The target is a bacterial metal-sulfur cluster assembly factor, with this sequence: MDERVLDALREVIDPETGLDIVSMGLVYGAEVDGDGVRVRLTMTSAACPMGDEIVEEAEAVLARVFHDRARVDVELVWDPPWTPERMTDEARAFFGWEGE

The starting antibody Fv, numbered sequentially along each chain, is: VH: EVKLLESGGGLVQPGGSQKLSCAASGFDFSIYLMSWVRQAPGKGLEWIGEIMSIEGFINYTPSLKDKFIISRDNAKNTLYLQMSKVRSEDTALYYCARSSGYGLSYWGQGTTLTVSS VL: DIVMTQAAFSNPVTLGTSASISCRSSKSVNLDSPLVPFYWYLQKPGQSPQLLIYQATKLASGVPDRFSSSGSGTDFTLRISRVEAEDVGVYYCAQKYRGTYTFGGGTKLEIK

Backbone model:
């Protein structure tokens, strides 16, 4: 994944946990392709109502950071389902969700 | 407006069992961490445990693990605390609280459990 | 096991002056983590606890800026400038570690 895109996405906070979406493992794809930025995001549950707000925030952050790019495309995806294993080790330890 | 309302307290005999409830409204209960905290008369706060929206992830204060069972019913927006073999030291005001990485941001008013000696 | 140590009472303060409440943790709080897991709570007489400070230094919603908190990982101080009558209550520090909260014993703020 592109590190500049990930660094920008660290400004986007999951309001339910208080962690950034990168530390939560919610970013499934982050690419710079030609003049475009493409991001695939998920949520901790398909029932989560915050998906649209998180997508909008990510779009706004990326548009600001990558203001010289023609397109910013943020897509919400559900496959594979998110699990705590996608979190950073520090994030999993904070919540006590260690294990498989 | 976030609201949490505990119930199910009252007078219980030593050795008995009790189930407390916490009714949640004003937010999407199904996606939040929830905690139970108790406070014995004239004492400080004691955290009991916390449950994630996915029922497989529950943490307890280690010394309380065998006494309490936390559960939730997301369809009913209700958090539960089941206790067994209650003793006089379990007499307390029991709070539910909504939890996140920001801590315990919203608390109910509590329900009082009294264990007769 | 983590122990959070607080004196049971603050030194009594005069309204409008400053107060400090100390907390010591047996386990150092990582101040560089994305979620600094240290908190302050206030319980006013007859009320439920309320969050004052999260991430060691950040004010919770609706908390006036005369409250502040600082710390060094094991030693934390809550400061209240210009103490008001509504500040009376018991102040609890807390730490979250591996999914478990630990509260301090609480410090009662007293007005002269």
């Amino acid at each position: 994944m592109d590190e500049r895109v990930l660094d920008a996405l660290r400004e986007v906070i999951d309001p339910e946990t208080g962690l950034d979406i990168v530390s939560m493992g919610l970013v499934y794809g982050a690419e710079v392709d030609g003049d475009g930025v493409r991001v695939r995001l998920t949520m901790t549950s398909a029932a989560c109502p915050m998906g649209d707000e998180i997508v909008e925030e990510a779009e706004a952050v990326l548009a600001r950071v990558f203001h010289d790019r023609a397109r910013v495309d943020v897509e919400l995806v559900w496959d594979p389902p998110w699990t705590p294993e996608r979190m950073t080790d520090e994030a999993r330890a904070f919540f006590g969700w260690e294990g498989e | 407006e976030v609201k949490l309302l505990e119930s199910g307290g009252g007078l219980v005999q030593p050795g008995g069992s009790q189930k407390l409830s916490c009714a949640a409204s004003g937010f999407d209960f199904s996606i939040y961490l929830m905690s139970w905290v108790r406070q014995a008369p004239g004492k400080g706060l004691e955290w009991i445990g916390e449950i994630m929206s996915i029922e497989g992830f529950i943490n307890y204060t280690p010394s309380l693990k065998d006494k309490f069972i936390i559960s939730r019913d997301n369809a009913k927006n209700t958090l539960y605390l089941q206790m067994s073999k209650v003793r006089s030291e379990d007499t307390a005001l029991y709070y539910c609280a909504r939890s996140s990485g920001y801590g315990l941001s919203y608390w109910g008013q509590g329900t009082t459990l009294t264990v007769s000696s | 096991d983590i122990v959070m140590t607080q004196a049971a009472f603050s030194n009594p303060v005069t309204l409008g002056t400053s107060a400090s409440i100390s907390c010591r943790s047996s386990k150092s709080v990582n101040l560089d983590s994305p979620l600094v897991p240290f908190y302050w709570y206030l319980q006013k007489p007859g009320q439920s606890p309320q969050l004052l400070i999260y991430q060691a230094t950040k004010l919770a919603s609706g908390v006036p800026d005369r409250f502040s908190s600082s710390g060094s990982g094991t030693d934390f101080t809550l400061r209240i400038s210009r103490v008001e009558a509504e500040d009376v209550g018991v102040y609890y520090c807390a730490q979250k570690y591996r999914g478990t909260y630990t509260f301090g014993g609480g410090t009662k703020l007293e007005i002269k």

All structures here are computed, and every gain or loss in binding is a model's prediction rather than a measurement.

Step 1 is heavy E55L + light K96R. Heavy E55, in CDR-H2, has no stable contact, while light K96, in CDR-L3, rests against target F94. One would expect this variant to bind much more tightly than the starting design, and both changes are kept. The pose shifts: heavy L55 packs against target E16, T44 and W82 and makes a backbone hydrogen bond with E16. Light R96 stays on target F94 and adds a hydrogen bond to its backbone. Leucine probably suits this partly aromatic patch better than a carboxylate, though either change could account for the gain.

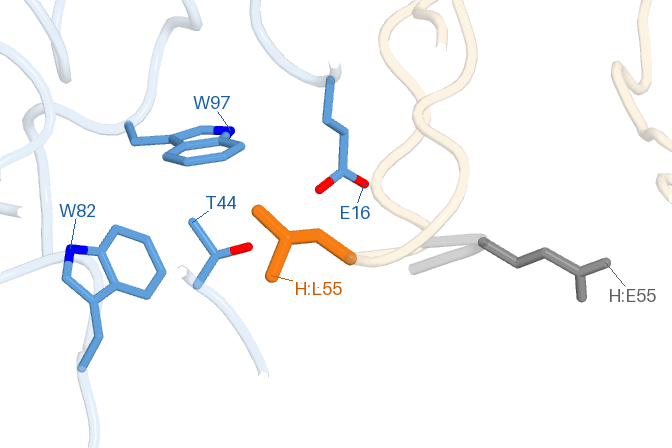
Heavy E55L near target E16, T44, W82 and W97, with the old binder laid onto the new pose, the old side chain gray, the new one orange and the target's residues blue. Throughout, dashed lines are the polar contacts of just the one model drawn; only those that persist from model to model count as bonds in the text.

Step 2 is heavy D28T + light P34R, in CDR-H1 and CDR-L1, where neither old residue reliably touches the target. Swapped into the best design so far, the pair is predicted to impair binding. Heavy T28 stays out of contact. Light R34 forms salt bridges with target E3 and D7 but lies against the like-charged R10, and heavy L55 loses target T44. These mixed effects offer no clear explanation.

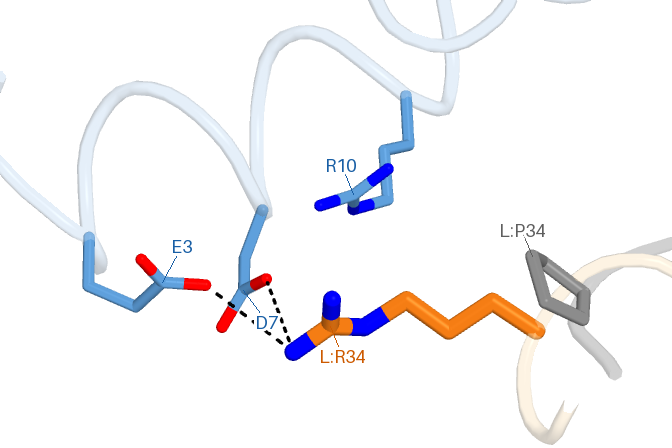
Light P34R with target E3, D7 and R10.

Step 3 is light S33I + light P37A. Light S33 grazes target E90, and light P37 packs against target F94. Per the model, binding moves downward from the best design so far. Light I33 now lies against target E90, and light A37 still reaches F94. Losing proline's rigid ring may loosen CDR-L1, or isoleucine may be a poor neighbor for a glutamate.

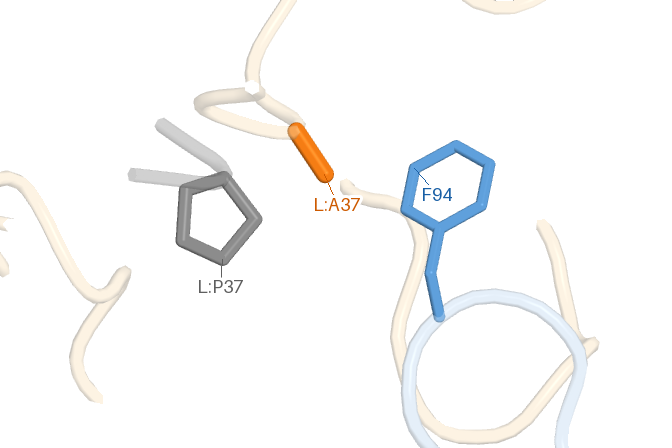
Light P37A with target F94.

Step 4 is heavy Y102W + light L35Q. Heavy Y102, in CDR-H3, contacts target I13, and light L35 covers target L19, E90 and A91. One would expect far weaker binding than with the best design so far. Heavy W102 still meets target I13. Light Q35 keeps target L19 and hydrogen bonds to the G18 backbone, but gives up E90 and A91. A polar amide is probably a poor trade on this largely nonpolar patch, although the bulkier tryptophan may also contribute.

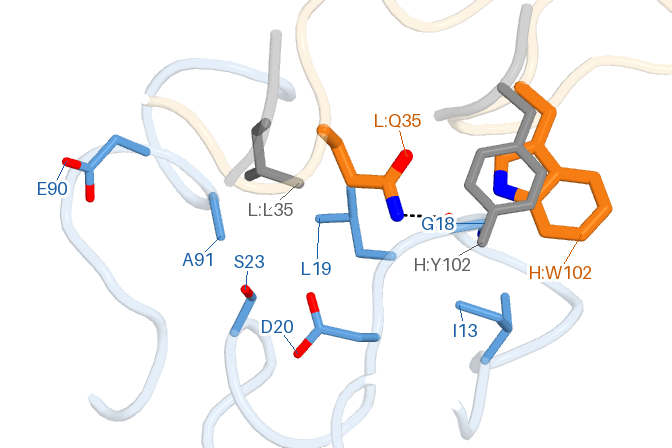
Light L35Q and heavy Y102W with target I13, G18, L19, E90 and A91.

Step 5 is heavy G101A + light G99A. Both CDR3 glycines make backbone hydrogen bonds, the heavy one with target G18 and the light one with target F94. Introduced into the best design so far, the pair lowers predicted binding. Heavy A101 bonds to target T17 instead and packs against L19 and F94, while light A99 keeps its bond and touches target F95. Heavy M52, L55 and S100 each lose a contact, so one of the new methyl groups may be nudging the fit.

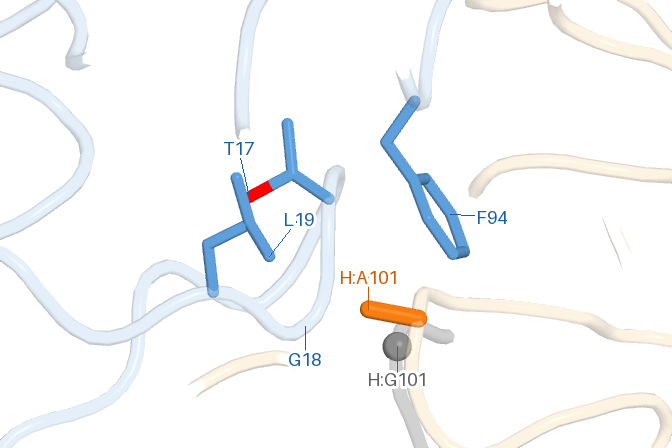
Heavy G101A with target T17, G18, L19 and F94.

Step 6 is heavy L33Q + heavy G101S. Heavy L33 skims target P15, E16, T17 and F95, and heavy G101 bonds to the target's G18 backbone. Modelled binding falls below that of the best design so far. Heavy Q33 remains marginal, while heavy S101 hydrogen bonds to the backbone of target T17 and G18 and touches F94. Contacts with target P15 and E16 are lost elsewhere, which may outweigh the new bonds.

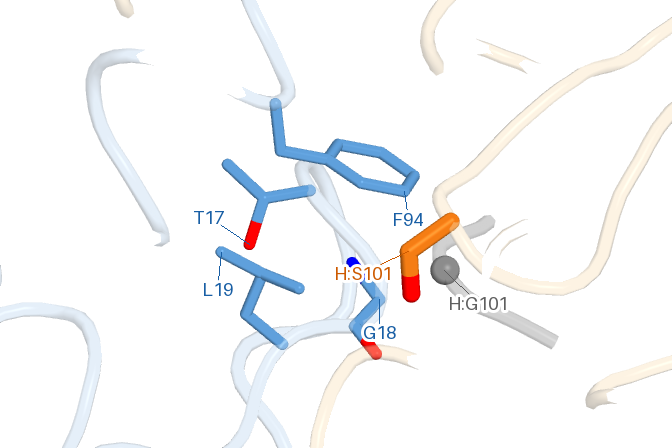
Heavy G101S with target T17, G18, L19 and F94.

Step 7 is heavy L55M + light Y101R. Heavy L55 sits against target E16, T44 and W82, and light Y101 brushes target F94. One would expect this variant to bind much more weakly than the best design so far. Heavy M55 touches target T44, W82 and W97 but loses E16, and light R101 finds no steady partner. Flexible methionine may hold the pose less well, or the charge replacing tyrosine may disturb CDR-L3.

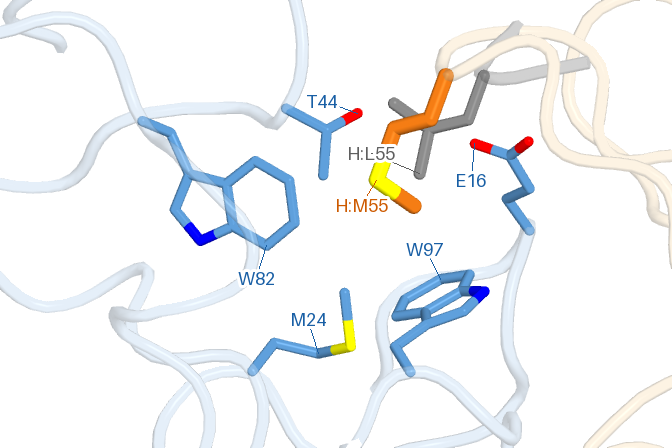
Heavy L55M with target E16, T44, W82 and W97.

Step 8 is heavy L55I + heavy S100E, replacing the leucine against target E16, T44 and W82 and a serine against target G18. Placed in the best design so far, these changes are predicted to weaken binding. Heavy I55 retains only target T44, and heavy E100 hardly reaches target T17 and G18. Isoleucine branches closer to the backbone than leucine, so shape probably matters here as well as hydrophobicity.

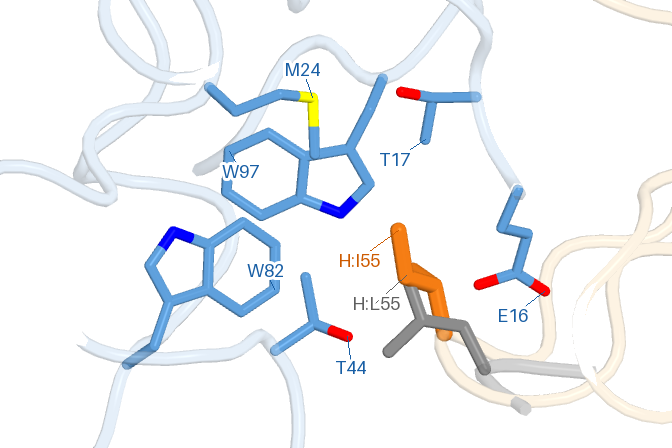
Heavy L55I with target E16, T17, T44 and W82.

Step 9 is heavy L33S + heavy L55V. The first leucine skims target P15, E16, T17 and F95, and the second contacts target E16, T44 and W82. Per the model, binding drops sharply from the best design so far. Heavy S33 gains a hydrogen bond to target E16, but heavy V55 only grazes target W82, and heavy I31 and Y32 lose target P15. Shortening both side chains probably removes more packing than one hydrogen bond repays.

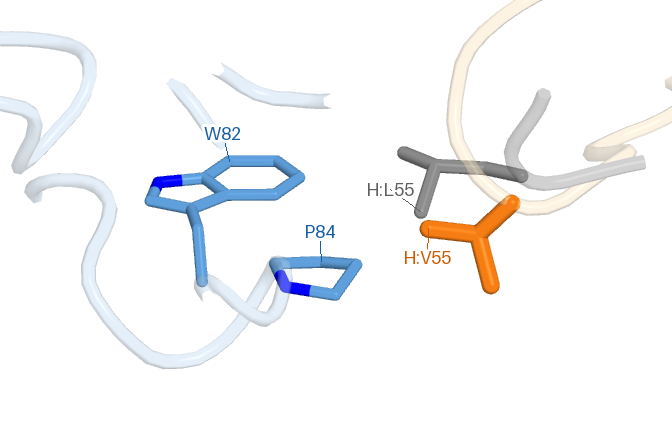
Heavy L55V near target W82 and P84, with the old binder laid onto the new pose.

Step 10 is light Y39I + light G99Y. Light Y39 brushes target F94, and light G99 bonds to that residue's backbone. One would expect much weaker binding than with the best design so far. Light I39 has no stable contact. Light Y99 packs against target F95 but loses the backbone bond, and heavy N59 loses its own bond to target F95. A large ring plausibly keeps the backbones from approaching closely.

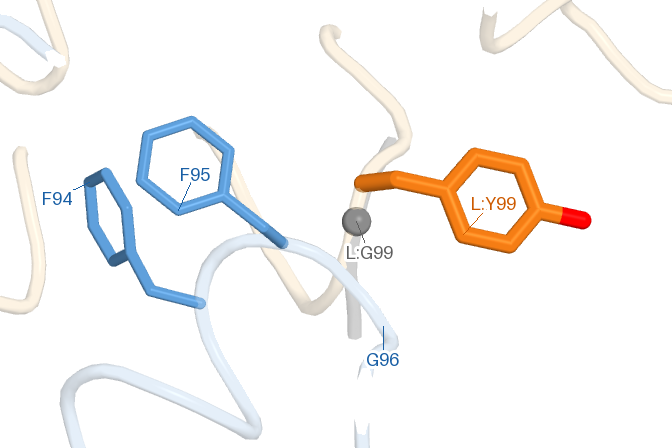
Light G99Y with target F94, F95 and G96.

Step 11 is heavy L33N + heavy L55N + heavy G101W + light S33N. Heavy L55 contacts target E16, T44 and W82, heavy G101 bonds to target G18, and the other two touch only lightly. Swapped into the best design so far, the set severely impairs predicted binding. The model cannot place this variant reliably, so its contacts are unknown. Crowding by tryptophan and the loss of two leucines are plausible causes.

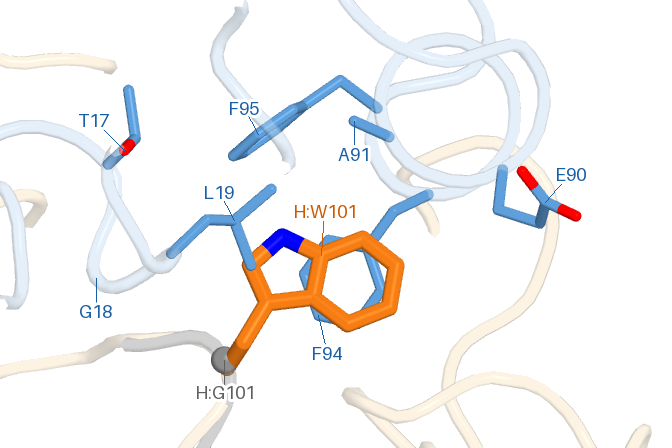
Heavy G101W near target T17, G18, L19 and F94, with the variant laid onto the earlier design's pose.

Step 12 is heavy S53T + heavy F57Y + light L35M + light Y101N. In that order, the old residues hydrogen bond with target E16, pack against W97, cover L19, E90 and A91, and brush F94. Modelled binding moves downward relative to the best design so far. Heavy T53 and light N101 lose contact, heavy Y57 keeps target W97, and light M35 trades target E90 and A91 for F94. Backbone bonds to target E16 vanish at both heavy 53 and 31, which may explain the decline.

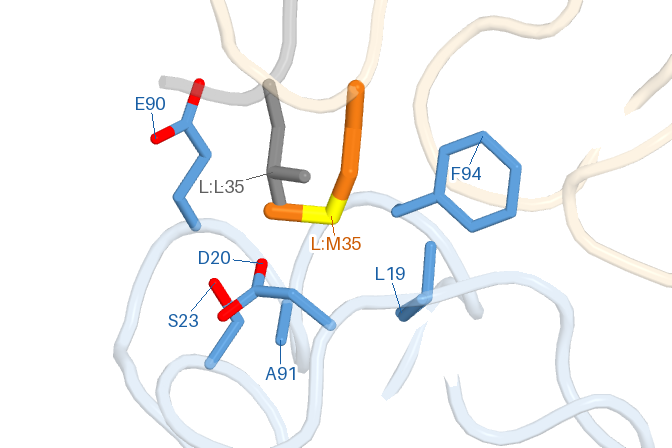
Light L35M with target L19, E90, A91 and F94.

Step 13 is heavy L33I + heavy L55I + light S33E + light R96K. Both old residues at position 33 touch only lightly, heavy L55 contacts target E16, T44 and W82, and light R96 bonds to target F94. One would expect weaker binding than with the best design so far. Heavy I33 gains packing against target E16, but heavy I55 makes only glancing contacts. Light K96 lacks arginine's hydrogen bond, and light E33 sits beside the like-charged target E90. Any of these last three could be costly.

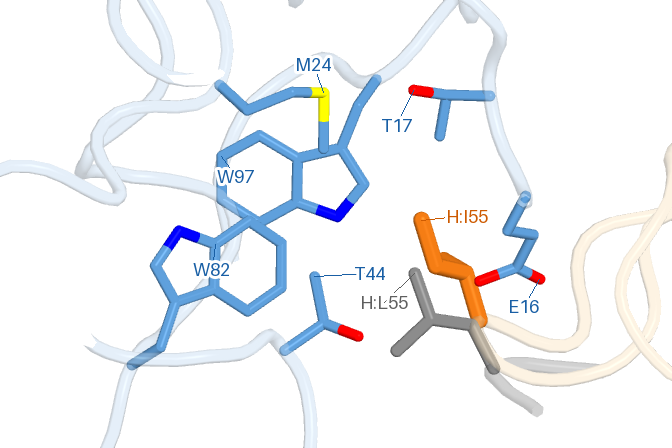
Heavy L55I with target E16, T17, M24, T44 and W82.

Step 14 is heavy M52I + heavy F57K + heavy G101A + light P34R. Heavy M52 touches target E16, T17, F95 and W97, heavy F57 touches target W97, heavy G101 bonds to target G18, and light P34 has no steady partner. Added to the best design so far, the set boosts predicted binding, and all four changes carry forward. Heavy I52 keeps only target F95, heavy K57 stays on target W97, and light R34 lies near target R10. Heavy A101 bonds to the target's T17 backbone and packs against G18, L19 and F94, plausibly filling a small gap. Yet heavy G101A and light P34R each appeared in a losing pair earlier, so the accompanying changes seem to matter.

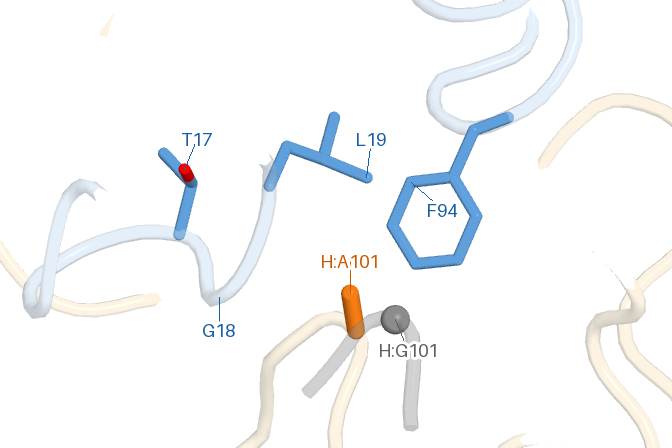
Heavy G101A with target T17, G18, L19 and F94.

Step 15 is heavy D28T + light L35I. Heavy D28 grazes target P49, and light L35 now contacts target L19 and E90. Per the model, binding moves upward from the best design so far, and both changes stay. Heavy T28 settles against target P49, while light I35 spans target L19, E90, A91 and F94. Light D32 also no longer sits near the like-charged target E90. Fuller nonpolar packing and less repulsion probably both help.

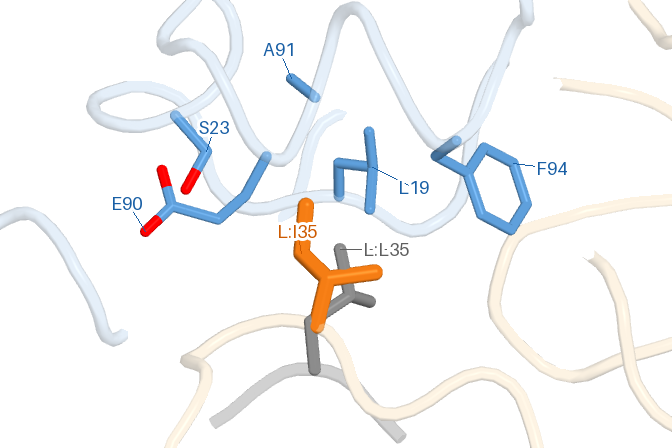
Light L35I with target L19, E90, A91 and F94.

Step 16 is heavy S100H + heavy A101H. Heavy S100 touches target T17, and heavy A101 bonds to the T17 backbone while packing against G18, L19 and F94. One would expect this variant to bind more weakly than the best design so far. Both histidines preserve those contacts and add hydrogen bonds to the target's G18 backbone. The contacts do not explain the loss, though burying two bulky polar rings may carry a cost.

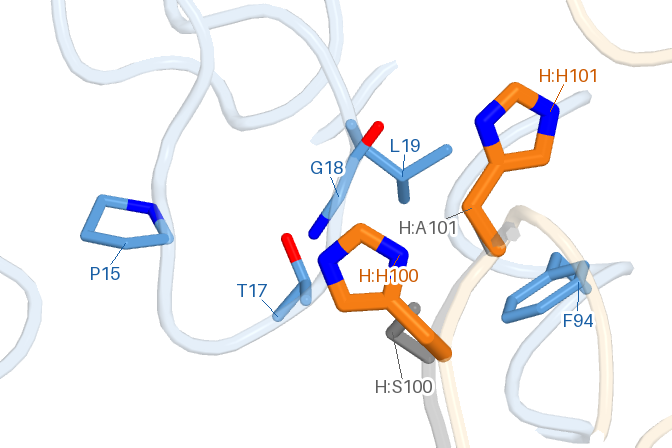
Heavy A101H and heavy S100H with target T17, G18, L19 and F94.

The best design overall comes from step 15 and carries heavy D28T + M52I + E55L + F57K + G101A with light P34R + L35I + K96R. It has a confidently modelled interface and is predicted to bind far better than the start. Its sequence is: VH: EVKLLESGGGLVQPGGSQKLSCAASGFTFSIYLMSWVRQAPGKGLEWIGEIISILGKINYTPSLKDKFIISRDNAKNTLYLQMSKVRSEDTALYYCARSSAYGLSYWGQGTTLTVSS VL: DIVMTQAAFSNPVTLGTSASISCRSSKSVNLDSRIVPFYWYLQKPGQSPQLLIYQATKLASGVPDRFSSSGSGTDFTLRISRVEAEDVGVYYCAQRYRGTYTFGGGTKLEIK

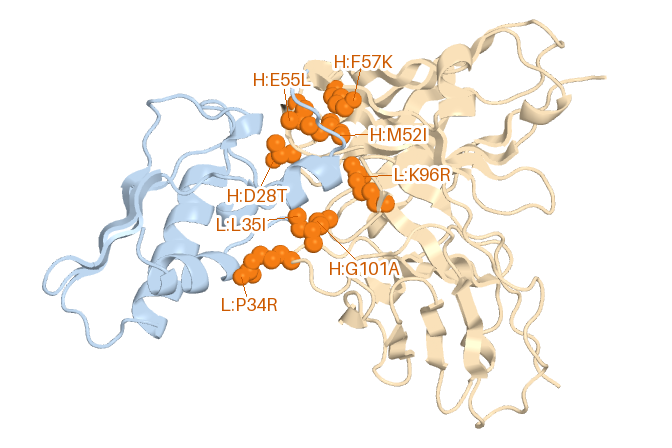
The whole final complex, with the target pale blue, the binder pale orange and side chains that differ from the start as orange spheres.

For this target, the predictions favor nonpolar cover over its F94, F95 and W97, together with close backbone contacts. Leucine is favored at heavy 55, where it ends up against target P84, F95 and W97, with heavy L33, I52 and I54 also on F95. Light 35 suits a branched hydrophobic residue, preferably isoleucine, bridging target L19 and F94, while heavy T28 and I31 cover target P49. Small residues are favored where backbones meet: alanine at heavy 101 against target T17, and glycine at light 99 against target A93 and F94. Light R96 and heavy N59 hydrogen bond to the backbone of target F94 and F95, respectively, and light R98 pairs with target E98.

The predictions argue against replacing heavy L55, placing bulky rings at heavy 101 or light 99, making heavy 33 or light 35 polar, and adding negative charge beside target E90. Since no change was tried alone, each of these preferences is an inference from combinations.